# Side-chain replacements in a nanobody against an InsJ-like helix-turn-helix protein

The starting design was a 123-residue nanobody, modelled with all three CDR loops against a largely helical face of its target. That target was the insertion element IS150 protein InsJ-like helix-turn-helix domain-containing protein from Phyllobacteriaceae, or possibly one domain of it.

Target sequence: MPNQKPLTLKQAAGIAGVSPDTVARWCKRYGIGKQLHTKAPWRVDPDGLAIVAAGDAAALKEYGGSNQ

Starting nanobody: QVQLQESGGGLVQAGGSLRLSCTASGRTFSVHPMGWFRQAPGKDREFVAAINIFGETLDNAGSVKGRFTISRDNAKNTVYLQMNSLKPEDTAVYYCAAEKLPLGGPPELEYYWGQGTQVTVSS

Numbering runs sequentially along each chain, with no antibody scheme. In CDR1, R27, T28 and V31 covered the target's A57, L60 and K61, while P33 rested on its R29 and Y30. CDR2 lay along target K28 to G31. In CDR3, E99 formed a salt bridge with target R29, L101 and P102 gathered around target Y30, and L109 touched target R25.

Every effect here came from comparing predicted interfaces, so structures and outcomes alike were computed rather than measured. Each mutant was built on the best design so far, the incumbent, and judged against it.

## P33->Y and F54->H

The predicted effect of P33->Y with F54->H on binding was strongly negative. P33 had sat against target R29 and Y30, and F54 against Y30 and G31. The mutant could not be placed reliably, so crowding by the tyrosine is only a guess. The starting design stayed.

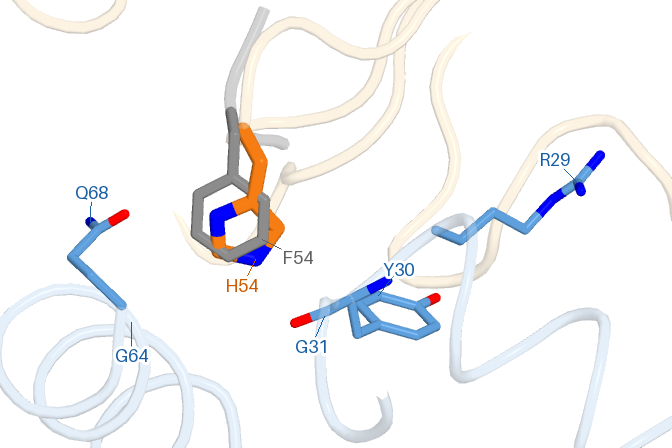
F54->H, with the mutant laid onto the earlier pose, showing the old side chain in gray, the new in orange, and target residues including R29, Y30 and G31 in blue. Only one of the repeated predictions is pictured each time, with dashes for its possible hydrogen bonds; the description keeps to bonds found in a majority of the models.

## V31->I and L101->F

Putting V31->I and L101->F into the binder weakened predicted binding, and neither was kept. I31 retained the valine's partners, and F101 added target D56 and L60 to the leucine's Y30, G55 and A57. However, binder P102 lost target V52 and its backbone hydrogen bond to G55, and binder T28 left target A57. The ring may have displaced its neighbours.

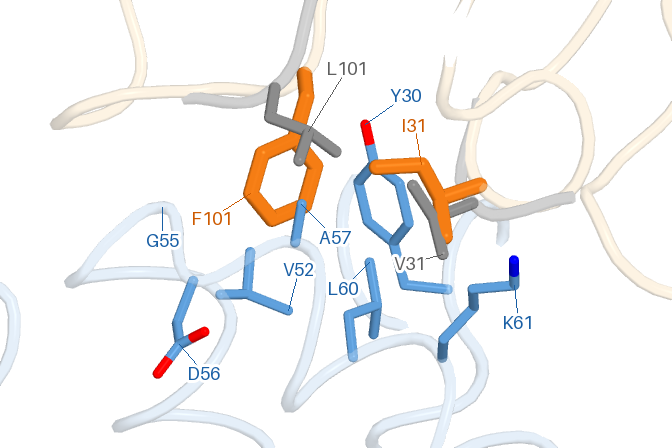
L101->F and V31->I beside target Y30, G55, A57, L60 and K61.

## G104->Y and P106->R

G104->Y with P106->R registered as a predicted affinity gain, and this mutant became the incumbent. The contacts do not explain why: position 104 gave up a backbone hydrogen bond to target A53, and neither new residue touched the target consistently.

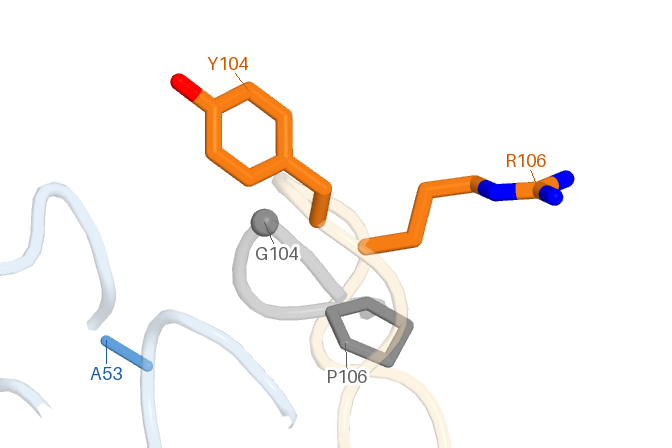
G104->Y and P106->R, shown with target A53.

## P33->L and L109->M

Under P33->L and L109->M, modelled binding was far worse, and the incumbent stood. The proline had contacted target R29 and Y30, and L109 target R25, but no trustworthy pose emerged for the mutant. Position 33 may have limited room, though the methionine could also be responsible.

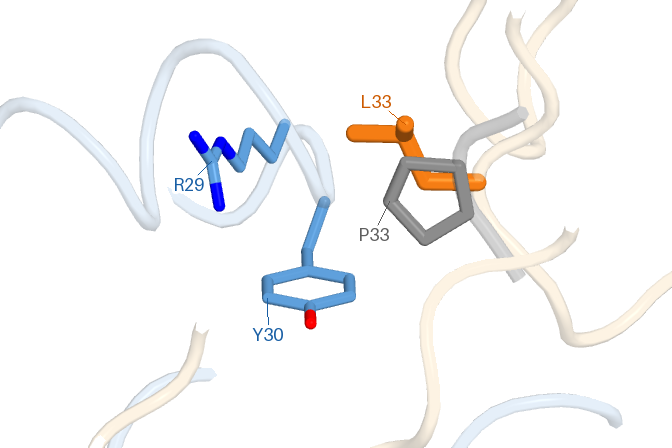
P33->L beside target R29 and Y30.

## P33->V and P107->E

The computed effect of P33->V with P107->E was positive, and both were carried forward. V33 stayed against target R29 and Y30. E107 kept the backbone hydrogen bond that P107 had by then made to target R25, and added packing on V18 and hydrogen bonds to S19 and T22. Binder Y104 and G105 also engaged target A16. A carboxylate suits the hydroxyls and exposed backbone amides near the start of a helix, so the glutamate plausibly helped, although it was not tested alone.

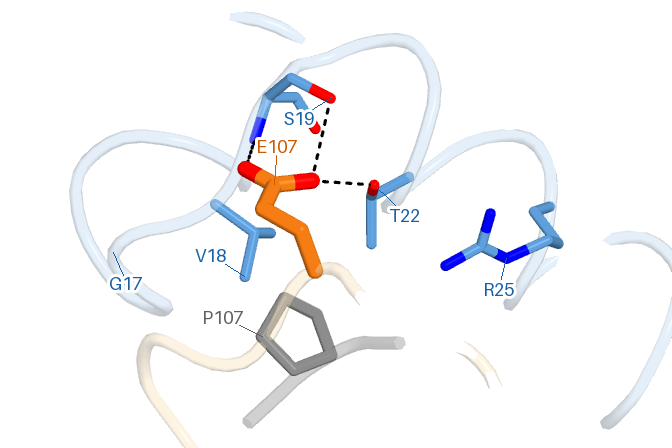
P107->E among target V18, S19, T22 and R25.

## F54->M and L103->G

F54->M and L103->G together strengthened predicted binding, giving a new incumbent. M54 held on to target Y30 and G31 but dropped a contact the phenylalanine had picked up with Q68. Position 103 only grazed the target before and after, and binder P102 lost its hydrogen bond to target G55. Nothing in these contacts accounts for the gain.

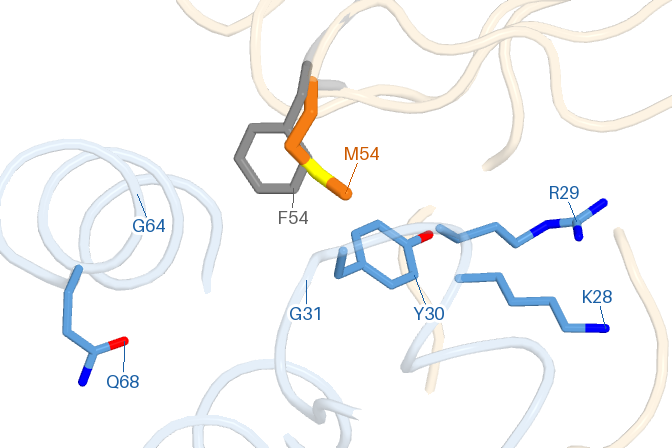
F54->M near target Y30, G31 and Q68.

## L101->F and Y104->I

L101->F with Y104->I pointed to a large loss of predicted affinity and was discarded. In the incumbent, Y104 now lay against target A16, A53 and A54, with a backbone hydrogen bond to A53, whereas I104 merely brushed A53. F101 again reached target D56 and L60 while binder P102 and T28 lost contacts, suggesting the same crowding as before.

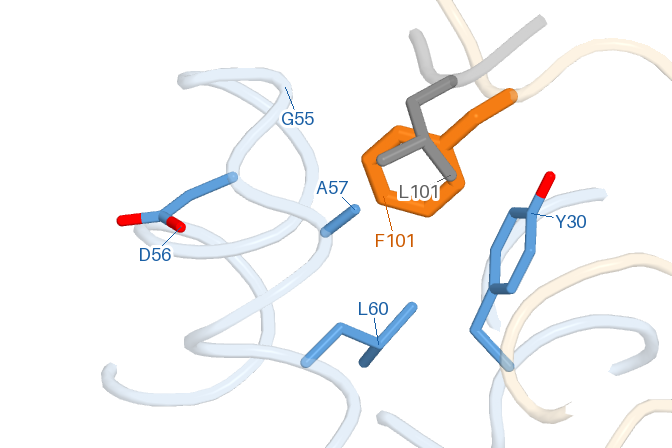
L101->F beside target Y30, G55, D56, A57 and L60.

## L58->Y and G103->M

With L58->Y and G103->M, binding was expected to be worse, so the incumbent remained. L58 had leaned on target K28 and R29, but the tyrosine hardly reached K28. Position 103 stayed marginal, and binder P102 regained its bond to target G55. Leucine may fit the aliphatic stems of those two basic residues better than a flat ring does.

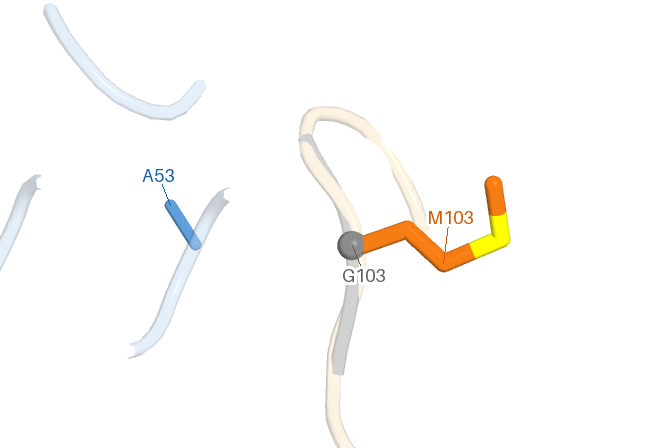
G103->M, shown with target A53.

## L58->I and K100->G

L58->I with K100->G had a negative effect on modelled binding and was dropped. I58 kept target R29 but lost K28, while position 100 skimmed target Y30 with or without a side chain. Isoleucine's earlier branch may have spoiled the fit, or the glycine may have loosened CDR3.

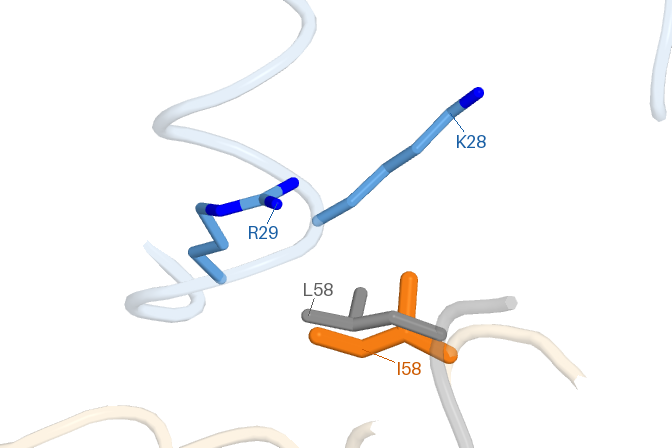
L58->I beside target K28 and R29.

## P102->V and Y104->F

Introducing P102->V and Y104->F greatly weakened predicted binding, and neither was retained. The proline had nestled against target W26, Y30 and V52, whereas the valine made only glancing contacts. F104 kept target A16 and A53 and traded A54 for G17. Binder L101 and E107 gained contacts, but V33, G105 and L109 lost theirs. Proline's ring probably both fills the aromatic patch and shapes the loop.

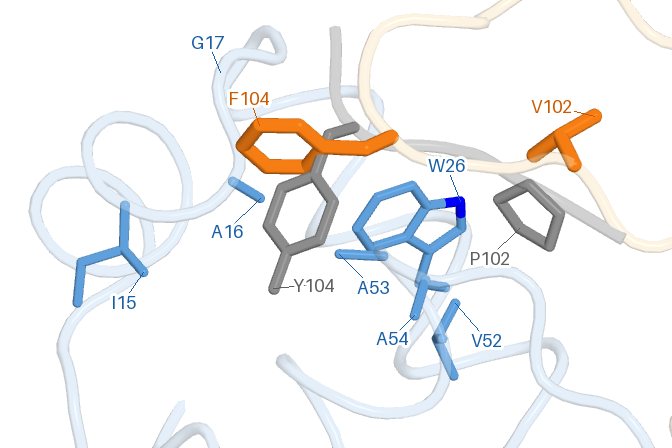
Y104->F and P102->V among target A16, G17, W26, V52 and A53.

## M54->N and E107->S

M54->N with E107->S was flagged as a large predicted affinity loss, leaving the incumbent in place. N54 lost target Y30 and scarcely met G31. S107 touched target T22 and kept the backbone bond to R25, but lost V18 and the hydrogen bonds to S19 and T22. Serine is presumably too short for that network, and asparagine too polar for the methionine's site.

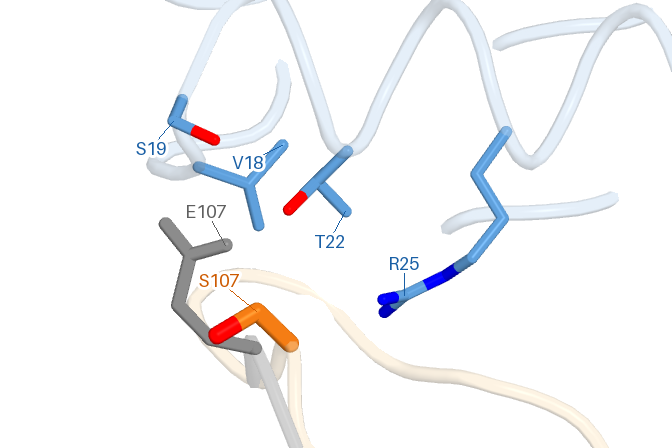
E107->S beside target V18, S19, T22 and R25.

## L58->Y and E107->K

Under L58->Y and E107->K, computed binding was far worse, and the pair was set aside. It removed both the leucine on target K28 and R29 and the carboxylate at target S19 and T22. Lysine's ammonium group cannot accept hydrogen bonds, but without a dependable pose any explanation is conjecture.

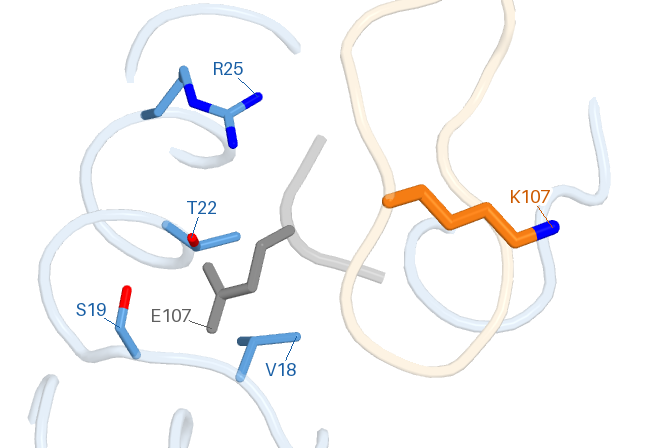
E107->K, shown with target V18, S19, T22 and R25.

## G105->S and E107->Y

The expected effect of G105->S with E107->Y on binding was negative, and the incumbent held. Neither new residue made a lasting contact, so the glycine's backbone bond to target A16 and the glutamate's whole network disappeared. Binder R106 picked up target V18, but binder Y104 lost target A16 and its bond to A53, as though this stretch of CDR3 had shifted.

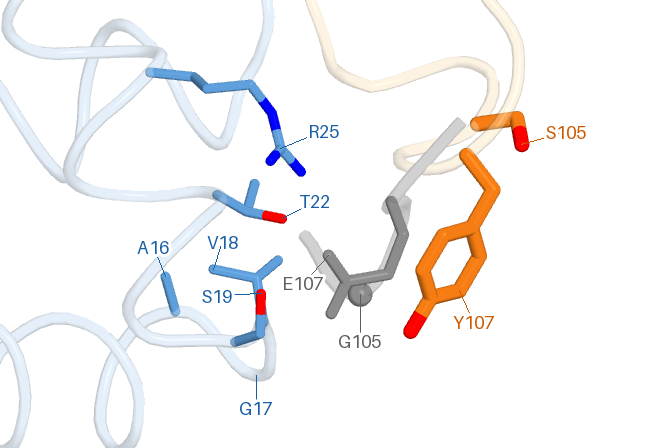
E107->Y and G105->S near target A16, V18, S19, T22 and R25.

## V31->M and L101->S

V31->M and L101->S sharply weakened modelled binding and were not kept. M31 still covered target A57, L60 and K61, but S101 lost all of the leucine's packing on Y30, G55 and A57. Binder R27 also lost its bond to target K61. A small polar side chain at 101 probably leaves a hydrophobic gap.

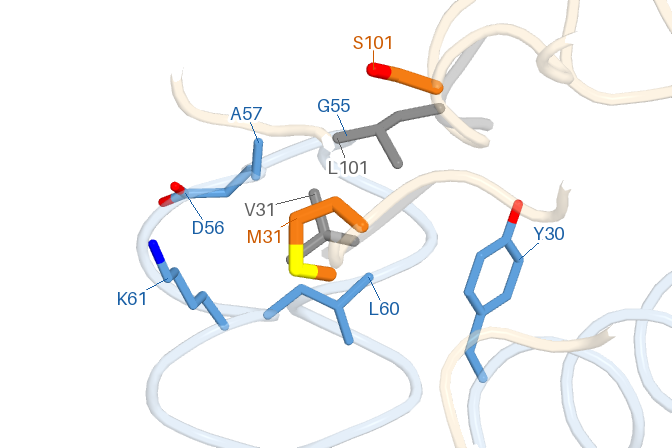
V31->M and L101->S among target Y30, G55, A57, L60 and K61.

## L101->Y and G105->R

L101->Y with G105->R signalled a large drop in predicted affinity, and the incumbent stayed. Y101 added target L60, yet binder P102 came away from target W26 and V52, echoing the phenylalanine mutants. R105 lost the backbone bond to target A16. Either replacement could have disturbed the loop.

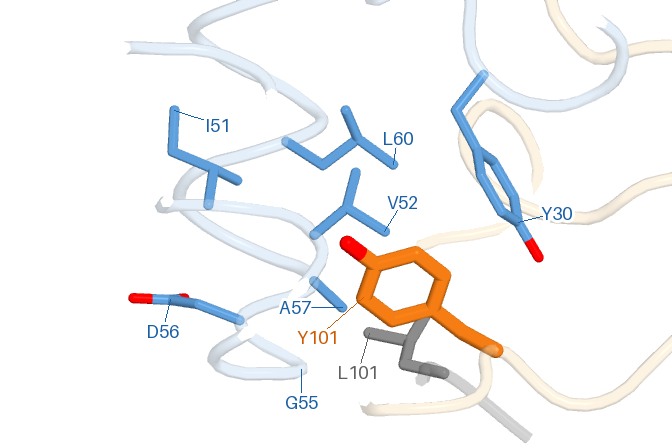
L101->Y beside target Y30, V52, G55, A57 and L60.

## R27->G and L58->R

With R27->G and L58->R, predicted binding was much worse, and both were discarded. G27 lost the backbone bond to target K61, and R58 left target K28 and R29, perhaps through charge repulsion. Binder T28 and V31 shed contacts while H32 and I53 gained others, suggesting that the nanobody had settled differently.

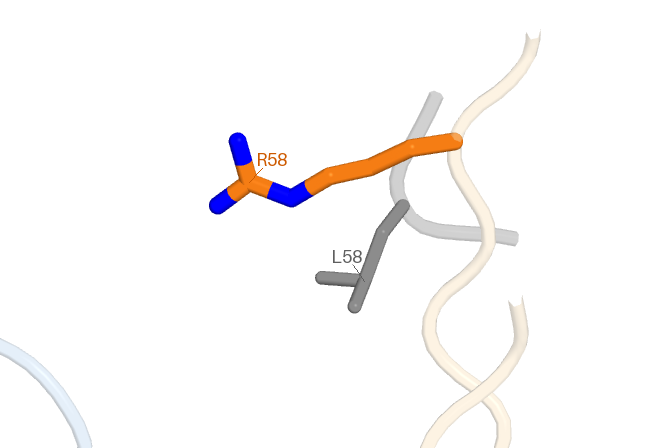
L58->R, with the old binder laid onto the new pose and no target residue near enough to draw.

## V31->T and G105->P

V31->T with G105->P affected computed binding negatively and was not carried forward. T31 kept target L60 and K61 but lost A57. P105 lost the bond to target A16, and binder Y104 came off target A16 and A53. Proline's constrained backbone may be unable to follow the path that glycine took.

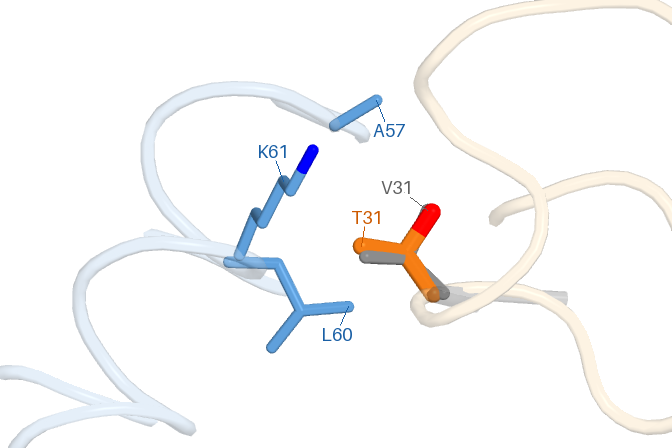
V31->T beside target A57, L60 and K61.

## R27->K and G105->T

R27->K and G105->T in the binder weakened predicted binding, leaving the incumbent unchanged. K27 preserved the backbone bond to target K61. T105 lost its bond to target A16, and binder Y104 again lost A16 and its bond to A53. The contacts cast more suspicion on the threonine, since a side chain here may obstruct the backbone's close approach.

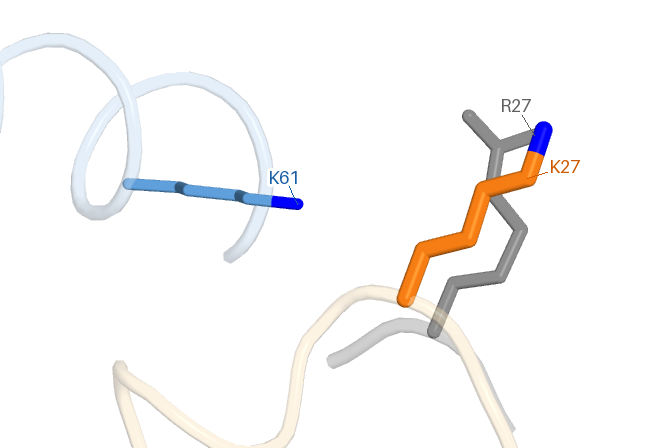
R27->K beside target K61.

## V31->Q and E107->R

V31->Q with E107->R came out as a large predicted affinity loss and was rejected. Q31 kept the valine's partners. R107 retained only target V18, losing the hydrogen bonds to S19, T22 and R25, while binder Y104 and G105 left target A16. A long cation is probably a poor match for hydrogen-bond donors beside a target arginine.

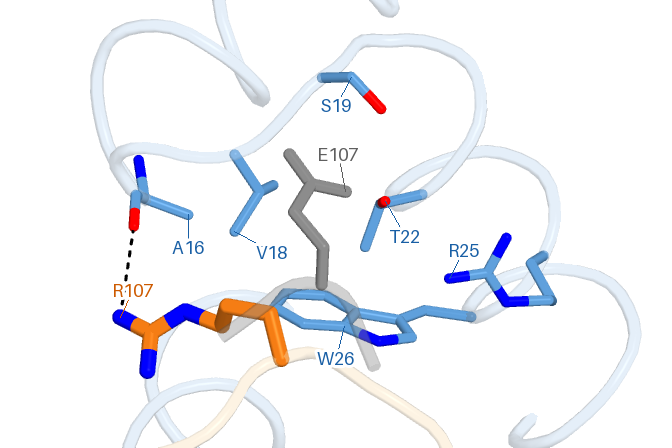
E107->R among target A16, V18, S19, T22 and R25.

## The design carrying P33->V, F54->M, L103->G, G104->Y, P106->R and P107->E

The best design combined these six replacements. It was predicted to bind far better than the starting nanobody, and its interface was modelled with confidence.

Final nanobody: QVQLQESGGGLVQAGGSLRLSCTASGRTFSVHVMGWFRQAPGKDREFVAAINIMGETLDNAGSVKGRFTISRDNAKNTVYLQMNSLKPEDTAVYYCAAEKLPGYGREELEYYWGQGTQVTVSS

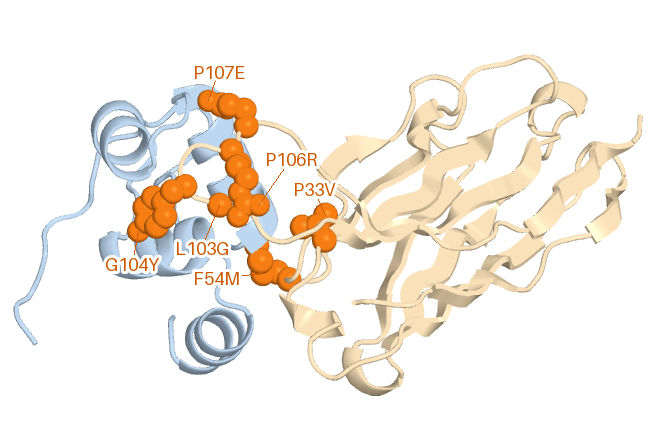
The whole final complex, with the target in pale blue, the binder in pale orange and the side chains that differ from the start as orange spheres.

## What this target wants from a binder

Because replacements came in pairs, preferences at single positions remain inferences. Around target R29 and Y30, the predictions favored closely fitted nonpolar side chains: a compact valine at binder position 33, methionine at 54, leucine at 58 and 101, and proline at 102. Binder E99 supplied the salt bridge to target R29, and binder N52 and I53 bonded to the target backbone, though these three were never varied. Binder V31 covered target A57, L60 and K61, and no mutant that changed it did better.

Along target A16 to R25, the predictions favored tyrosine at binder position 104, bridging target A16 to A53 and A54, and glycine at 105 for the backbone bond to A16. They also favored glutamate at 107, hydrogen-bonded to target S19 and T22. Binder G103 and R106 arrived in improved mutants but had no clear contact role.

The predictions disfavored mutants with leucine or tyrosine at 33, an aromatic ring or serine at 101, or a basic residue at 58 or 107, as well as every substitute tried for L58, G105 or E107. Touching more of the target was not enough, since the rings at 101 added contacts while the neighbouring P102 lost its own.